# Shaping a minibinder against a probable antidote protein

The target is a probable addiction module antidote protein from Pseudomonadota, possibly a single domain of it. Its binding site combines several helices, the neighbouring loops and a short strand.

Target sequence: MGTDLFSAEDPEDRAAGLLALRTVAEAYGGMAAVAADAGISRESLYRALSPKGNPTLKTLLAVLKTVGMRLSVEPDRRVA

Starting binder, 73 residues: SDDWTLEFKVTEDKDGYPVVTIWAIKKDGNTITRYRLVIGFRPKGGAKLSPKMQKAYDEFEKDMKAVLERKKQ

Co-folded model of the target and the binder:
Amino acid sequence: MGTDLFSAEDPEDRAAGLLALRTVAEAYGGMAAVAADAGISRESLYRALSPKGNPTLKTLLAVLKTVGMRLSVEPDRRVA
Amino acid sequence: SDDWTLEFKVTEDKDGYPVVTIWAIKKDGNTITRYRLVIGFRPKGGAKLSPKMQKAYDEFEKDMKAVLERKKQ
């Protein structure tokens, strides 16, 4: 079925997803508080969650754990 | 080291509710490995949210719906 795993990412989707994370971080207590509790530099977090940011997986997971969001992880069947 | 690239996609579920999906992608030569990190930006079912978190959720929903509408153009 048509999963679009090889399509170029839509920059608007990245910005929206990063906006979503920033919105949750602000509700948690602010970006500085999230960075402190996640154990990453504040500057790195601000850059990672900017509209054109490119967070590492480690940074993403640390943020999600800090703010208490749940996630599901499953392999993608498109492994070549 | 393990360098994973993240890709984001905004879609909607069967009820029209916006969902942000993130893929973690790793390339090893000619092989691409992907994991889907399905992130629900909704509270876990039945959970009570603080007023600040509820407002953040409402803002998220509004913003993502706008993204989805533009994709229909």
């Amino acid at each position: 079925m048509g999963t679009d795993l090889f399509s170029a990412e839509d920059p608007e989707d990245r910005a929206a997803g990063l906006l979503a994370l920033r919105t949750v971080a602000e509700a948690y207590g602010g970006m500085a508080a999230v960075a402190a509790d996640a154990g990453i530099s504040r500057e790195s977090l601000y850059r990672a969650l900017s509209p054109k940011g490119n967070p590492t997986l480690k940074t993403l997971l640390a943020v999600l754990k800090t703010v208490g969001m749940r996630l599901s992880v499953e392999p993608d069947r498109r492994v070549a | 080291s393990d360098d994973w690239t993240l890709e984001f996609k905004v879609t909607e579920d069967k009820d029209g509710y916006p969902v942000v999906t993130i893929w973690a992608i790793k390339k090893d030569g000619n092989t691409i490995t992907r994991y889907r990190l399905v992130i629900g930006f909704r509270p876990k079912g039945g959970a009570k949210l603080s007023p600040k978190m509820q407002k953040a959720y409402d803002e998220f929903e509004k913003d993502m719906k706008a993204v989805l509408e533009r994709k229909k153009q």

All structures and binding effects described here are computed rather than measured. Each round alters the running best, initially the starting binder, and is compared with it.

## The binder's strands and the following loop

Round 1 changes binder Phe8 to Trp and Val38 to Ile. Phe8 rests against target Arg14, Gly17 and Leu18, while Val38 pairs backbones with target Ser72. How does this alter the predicted interaction?

Result: It is enhanced, and both changes are kept. Trp8 also reaches target Leu21, Pro55 and Leu60, and Ile38 retains the backbone bond. The larger ring probably fills this nonpolar pocket better, though neither change is tested alone.

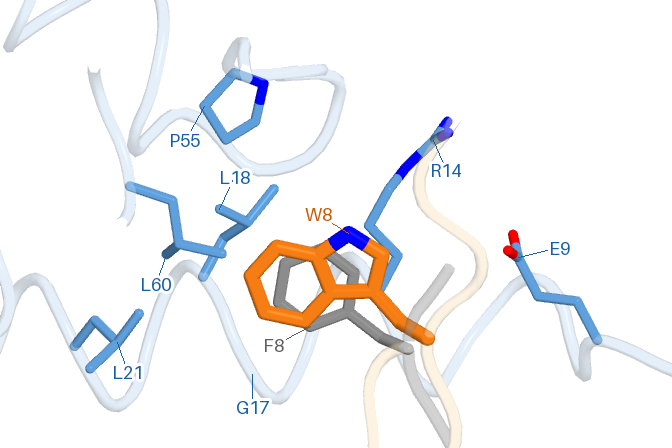
Phe8 to Trp, with the old side chain gray, the new one orange and target residues, including Leu18, Leu21 and Leu60, blue. These views use one predicted model apiece and draw its polar contacts as dashes; the text follows the consensus of the predictions, so the two can differ.

Round 2 changes binder Lys44 to Glu, in a loop where the lysine lies against target Arg70. Does this represent an improvement in predicted binding?

Result: Yes, an improvement, and Glu44 is carried forward. It only grazes Arg70, while binder Tyr57 gains hydrogen bonds to the target backbone at Gly68 and Met69. Relief of repulsion between positive charges is a plausible reason.

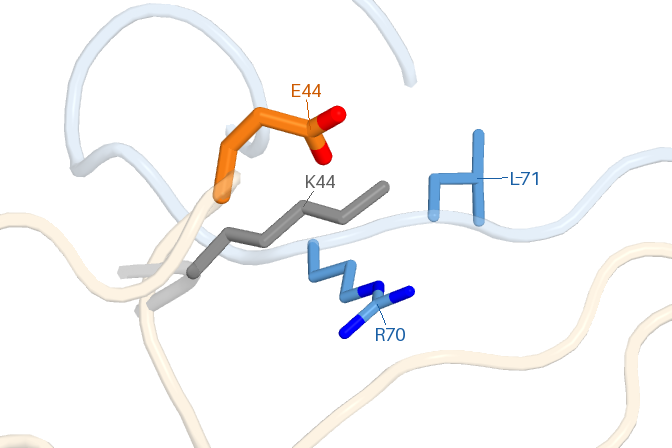
Lys44 to Glu beside target Arg70 and Leu71.

## The binder's helix and sheet

Round 3 changes binder Glu44 to Arg and Met64 to Gln. Glu44 sits near target Arg70, and Met64, on the helix, contacts target Ala16 and Gly17. Is this variant predicted to be the better binder?

Result: No, it is predicted to be far worse and is dropped. Arg44 only brushes Arg70, as Gln64 does Ala16. Renewed repulsion and a polar amide on a nonpolar patch could both contribute.

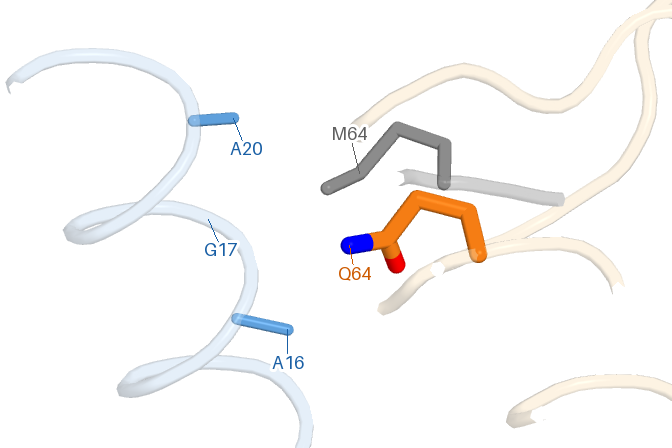
Met64 to Gln near target Ala16, Gly17 and Ala20.

Round 4 changes binder Tyr35 to Leu and Met64 to Leu. Tyr35 covers target Val73 and Pro75, and Met64 meets target Ala16 and Gly17. Does the pair reduce predicted binding?

Result: Yes, it reduces it, so the running best stands. Leu35 loses Pro75 and Leu64 loses Gly17. Leucine may lack the necessary reach, but this round cannot say at which position.

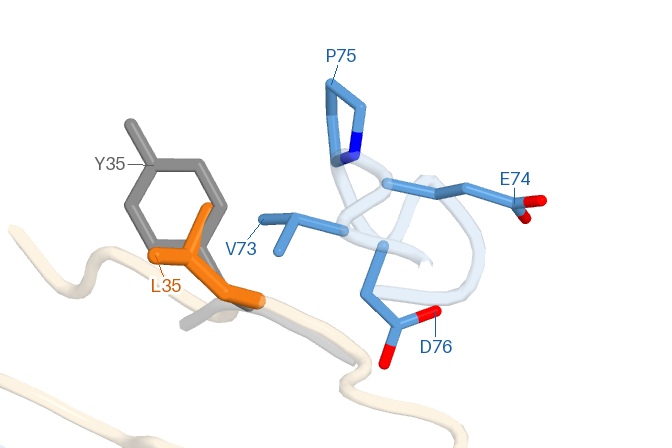
Tyr35 to Leu alongside target Val73 and Pro75.

Round 5 changes only binder Met64 to Leu, opposite target Ala16 and Gly17. What happens to the modelled interaction?

Result: It is greatly diminished, and Met64 stays. Leu64 touches Ala16 alone, suggesting that a branched side chain fits less well than flexible methionine. This change could account for the whole setback in round 4.

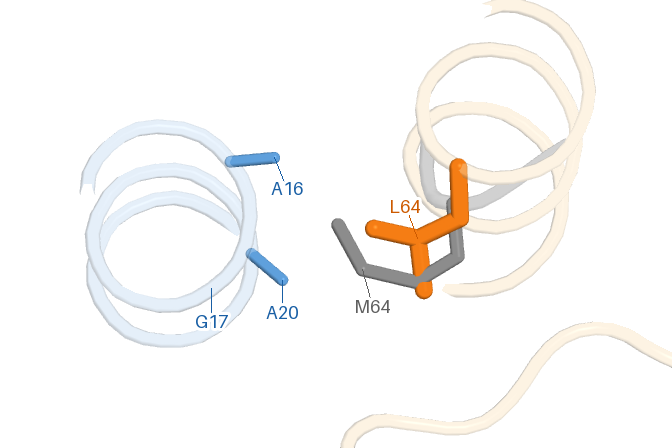
Met64 to Leu facing target Ala16, Gly17 and Ala20.

Round 6 changes binder Trp23 to Asn. This middle-strand tryptophan leans on target Asp76 and hydrogen-bonds to it. Does predicted binding improve?

Result: No, it regresses, and Trp23 remains. Asn23 makes no lasting target contact, and its neighbours Ile22 and Ala24 lose touch with target Leu60 and Leu57, respectively. Looser packing around the position may be responsible.

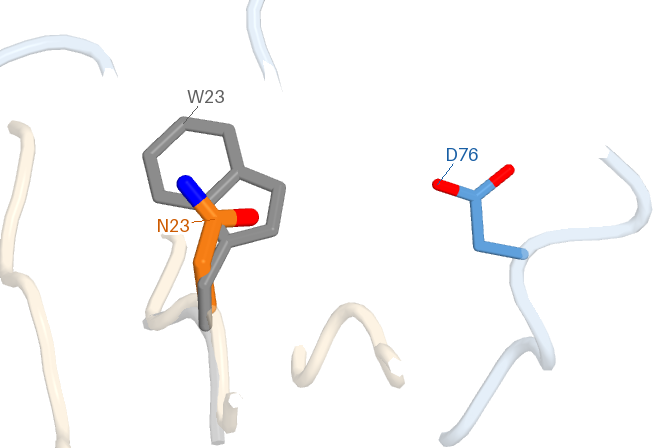
Trp23 to Asn with target Asp76.

Round 7 changes binder Leu6 to Met, Pro43 to Gln and Met53 to Ile. Leu6 contacts target Leu57 and Leu60, Pro43 skims target Gly68 and Arg70, and Met53 meets target Ala27 and Tyr28. Is better binding predicted?

Result: No, the prediction is far worse, and none is kept. Met6 and Ile53 retain their partners, while Gln43 has no stable contact. The contacts explain little, though losing proline might loosen the loop.

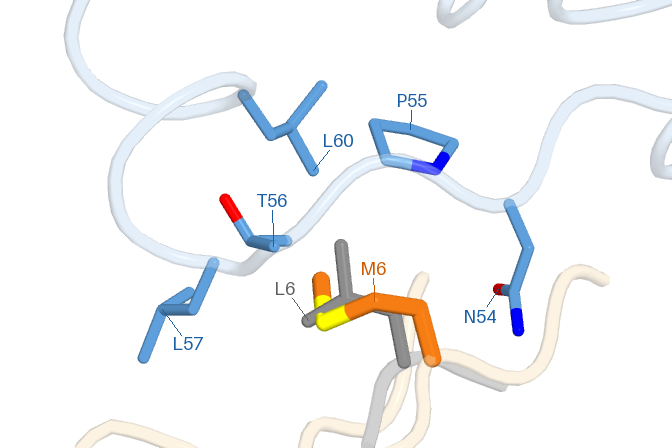
Leu6 to Met near target Pro55, Leu57 and Leu60.

Round 8 changes binder Tyr35 to Arg, Leu37 to Thr and Met53 to Thr. Tyr35 touches target Val73 and Pro75, Leu37 target Leu71, and Met53 target Ala27 and Tyr28. Does this reduce expected binding?

Result: Yes, severely, and the variant is discarded. It cannot be placed reliably on the target, so its contacts are unknown. Making several hydrophobic positions more polar at once is a likely cause.

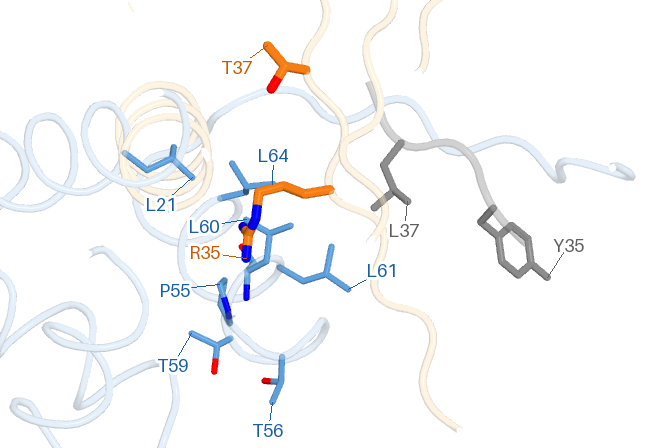
Leu37 to Thr and Tyr35 to Arg, overlaid on the earlier design's pose, with target residues including Leu21, Leu60 and Leu64.

Round 9 changes binder Tyr35 to Phe, removing the hydroxyl from the ring over target Val73 and Pro75. How does the predicted interaction respond?

Result: It is essentially unaltered, and the running best keeps Tyr35. Phe35 holds Val73 but loses Pro75, so neither that contact nor the hydroxyl appears essential.

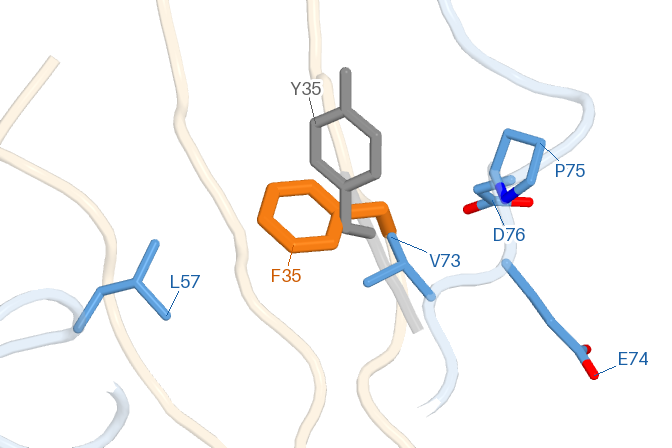
Tyr35 to Phe with target Leu57, Val73 and Pro75.

## The target's pocket and charged edges

Round 10 changes binder Trp8 to Gln. Trp8 nestles among target Arg14, Gly17, Leu18 and Leu60, with its backbone bonded to target Glu9 and Asp10. Is this an improvement in predicted binding?

Result: No, a large regression, and Trp8 stays. No dependable bound arrangement emerges. Glutamine is presumably too small and polar for a pocket that accepts phenylalanine or tryptophan.

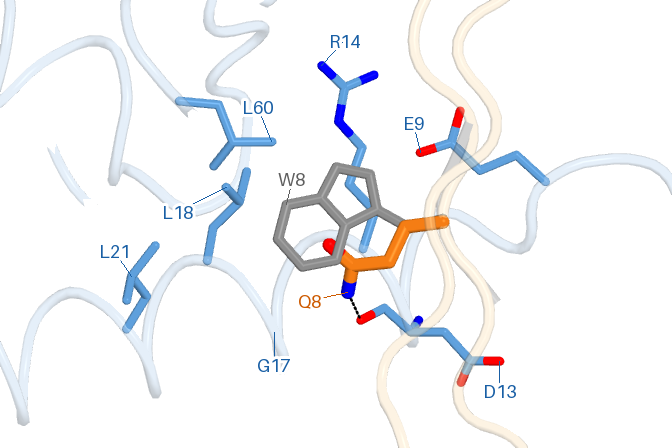
Trp8 to Gln among target Arg14, Gly17, Leu18 and Leu60.

Round 11 changes binder Lys71 to Arg, where the lysine forms salt bridges with target Asp10 and Asp13. Is the arginine variant predicted to bind better?

Result: No, it is predicted to be worse, and Lys71 remains. Arg71 makes the same salt bridges, so the contacts leave the decline unexplained.

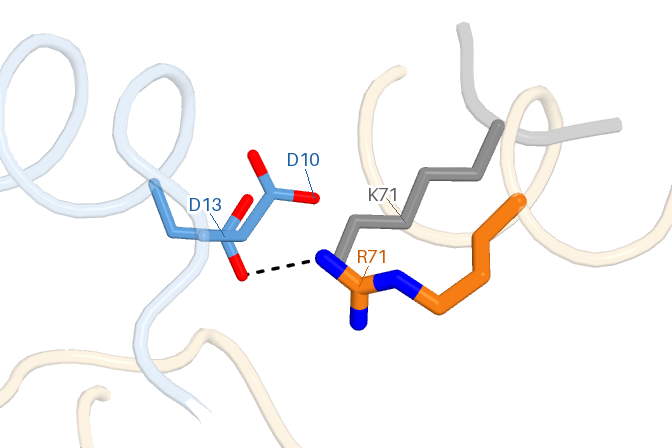
Lys71 to Arg opposite target Asp10 and Asp13.

Round 12 changes binder Trp8 to Glu, Arg34 to Glu and Arg70 to Val. Trp8 fills the pocket, Arg34 contacts target Asp76 and Arg78, and binder Arg70 grazes target Glu12 and Ala16. Does computed binding fall?

Result: Yes, steeply, and all are dropped. The binder's placement becomes uncertain. Negative charge in the nonpolar pocket or beside Asp76 could be costly, but the effects are not separated.

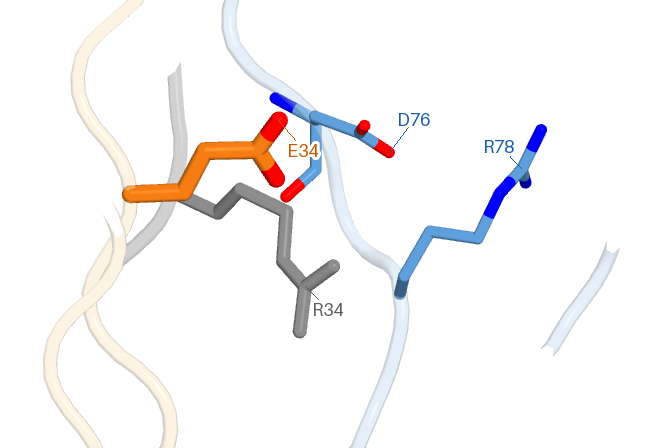
Arg34 to Glu, overlaid on the earlier design's pose, with target Asp76 and Arg78.

## Around the target's strand and first helix

Round 13 changes binder Leu37 to Lys, replacing a side chain that rests on target Leu71. How does this alter the predicted interaction?

Result: Its strength is about the same, and Leu37 is retained. Lys37 just reaches target Glu74, and the binder shifts, gaining contacts with target Leu5 and Phe6 while losing others. These may offset each other.

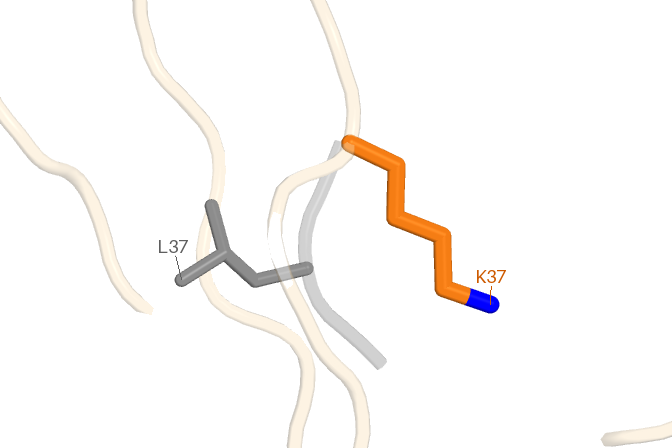
Leu37 to Lys, with the old binder overlaid on the new pose and no target residue near enough to draw.

Round 14 changes binder Asp2 to Asn, Gly40 to His and Tyr57 to Phe. Each original residue hydrogen-bonds to the target backbone: Asp2 at Leu57 and Lys58, Gly40 at Arg70, and Tyr57 at Val67 through Met69. Does predicted binding improve?

Result: Yes, it improves, giving a new running best. His40 keeps the backbone bond, lies against target Arg70 and Leu71, and hydrogen-bonds to target Ser72. Phe57 contacts target Val24 and Met69, while Asn2 disengages. The added contacts may outweigh the lost hydrogen bonds, though no single change can be credited.

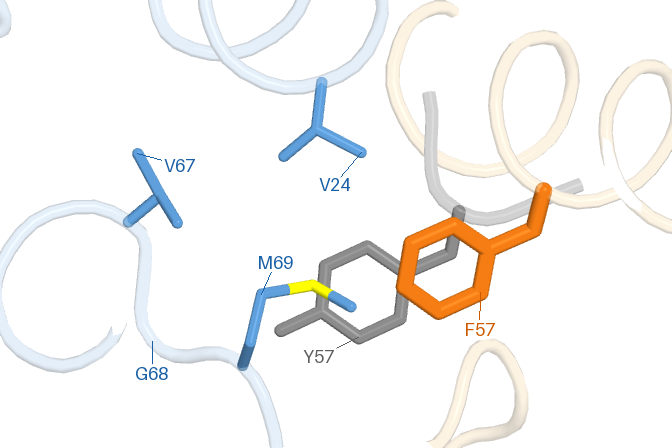
Tyr57 to Phe among target Val24, Val67, Gly68 and Met69.

Round 15 changes binder Lys9 to Arg and Trp23 to Asp. Lys9 brushes target Ala8 and Asp13, and Trp23 hydrogen-bonds to target Asp76. Is this predicted to be the better binder?

Result: No, it is predicted to be comparable and is not adopted. Arg9 remains peripheral and Asp23 loses Asp76, while binder Ala24 regains target Leu57. Unless Arg9 compensates, the Asp76 bond seems dispensable here, so its loss alone may not explain round 6.

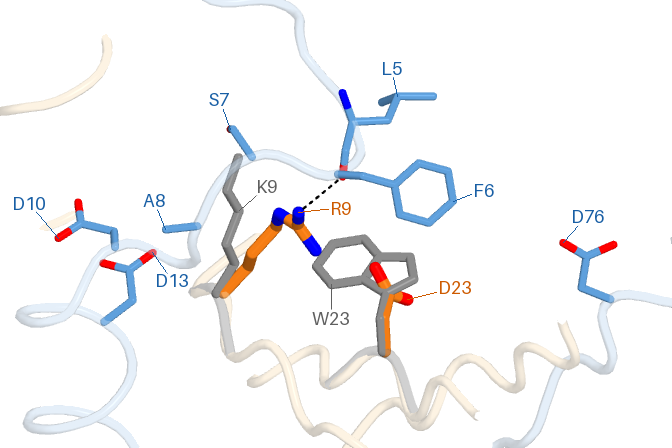
Lys9 to Arg and Trp23 to Asp with target Ser7, Ala8, Asp13 and Asp76.

Round 16 changes binder Met64 to Leu in the updated running best, where methionine contacts target Ala16. Does this reduce predicted binding?

Result: Yes, sharply, and Met64 stays. Leu64 still meets Ala16, so that contact offers no explanation. Binder Phe41 loses target Val24, hinting that shape at position 64 influences packing farther away.

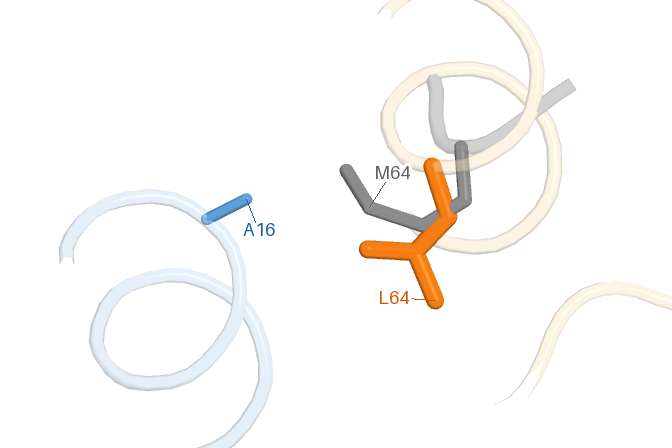
Met64 to Leu next to target Ala16.

Round 17 changes binder His40 to Glu and Glu59 to Ser. His40 engages target Arg70, Leu71 and Ser72, whereas Glu59 hardly reaches target Thr23. What happens to the computed interaction?

Result: It is diminished, and neither change is kept. Glu40 holds Arg70 but loses Leu71 and Ser72, while Ser59 stays marginal. Histidine's lost contacts are a plausible cause, although its change is not isolated.

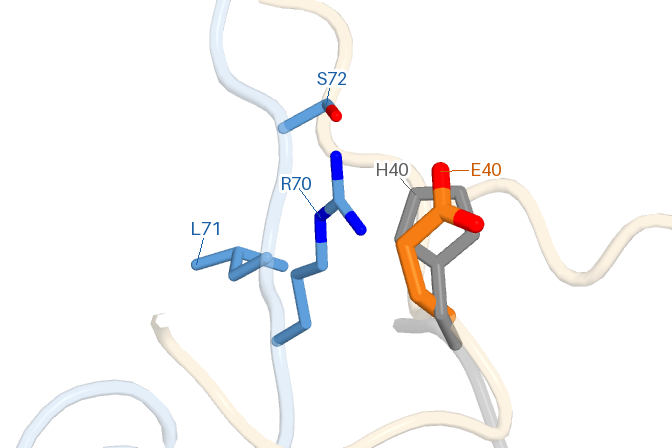
His40 to Glu along target Arg70, Leu71 and Ser72.

Round 18 changes binder Glu7 to Leu, Ile38 to Thr and Lys52 to Glu. Glu7 touches target Glu9, Ile38 pairs backbones with target Ser72, and Lys52 rests on target Ala27. Does this improve expected binding?

Result: No, it is a large regression, and the running best stands. Thr38 preserves the backbone bond, but Leu7 and Glu52 scarcely reach their partners, and binder Trp8 loses target Pro55. Scattered packing losses may add up.

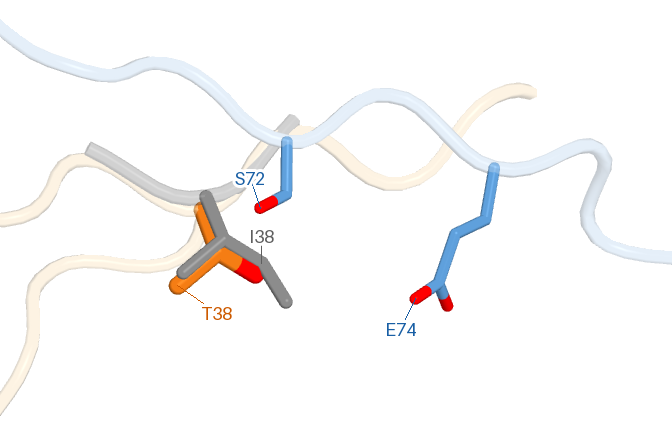
Ile38 to Thr beside target Ser72 and Glu74.

## The whole interface

The overall best design comes from round 14 and is predicted to bind far better than the start, with a confidently modelled interface. It carries Asp2 to Asn, Phe8 to Trp, Val38 to Ile, Gly40 to His, Lys44 to Glu and Tyr57 to Phe.

Final sequence: SNDWTLEWKVTEDKDGYPVVTIWAIKKDGNTITRYRLIIHFRPEGGAKLSPKMQKAFDEFEKDMKAVLERKKQ

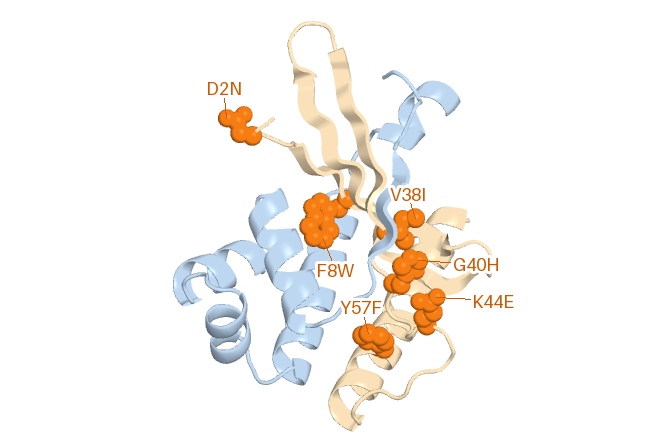
The final complex, with the target pale blue, the binder pale orange and side chains that differ from the start as orange spheres.

The predictions favor a large aromatic residue at binder position 8, with tryptophan filling the pocket lined by target Leu18, Leu21 and Leu60. On the binder's helix, they prefer methionine at 64 against target Ala16, and lysine over arginine at 71 beside target Asp13.

Binder positions 34, 36, 38 and 40 pair backbones with the target from Asp76 back to Arg70. Here the favored design has an aromatic ring at 35 and histidine at 40, with glutamate at 44 near target Arg70. Nonpolar binder Met53 and Phe57 cover target Val24.

The predictions argue against polar or charged residues at binder position 8, leucine at 64 and positive charge at 44. They also disfavor making positions 35, 37 and 53 polar together.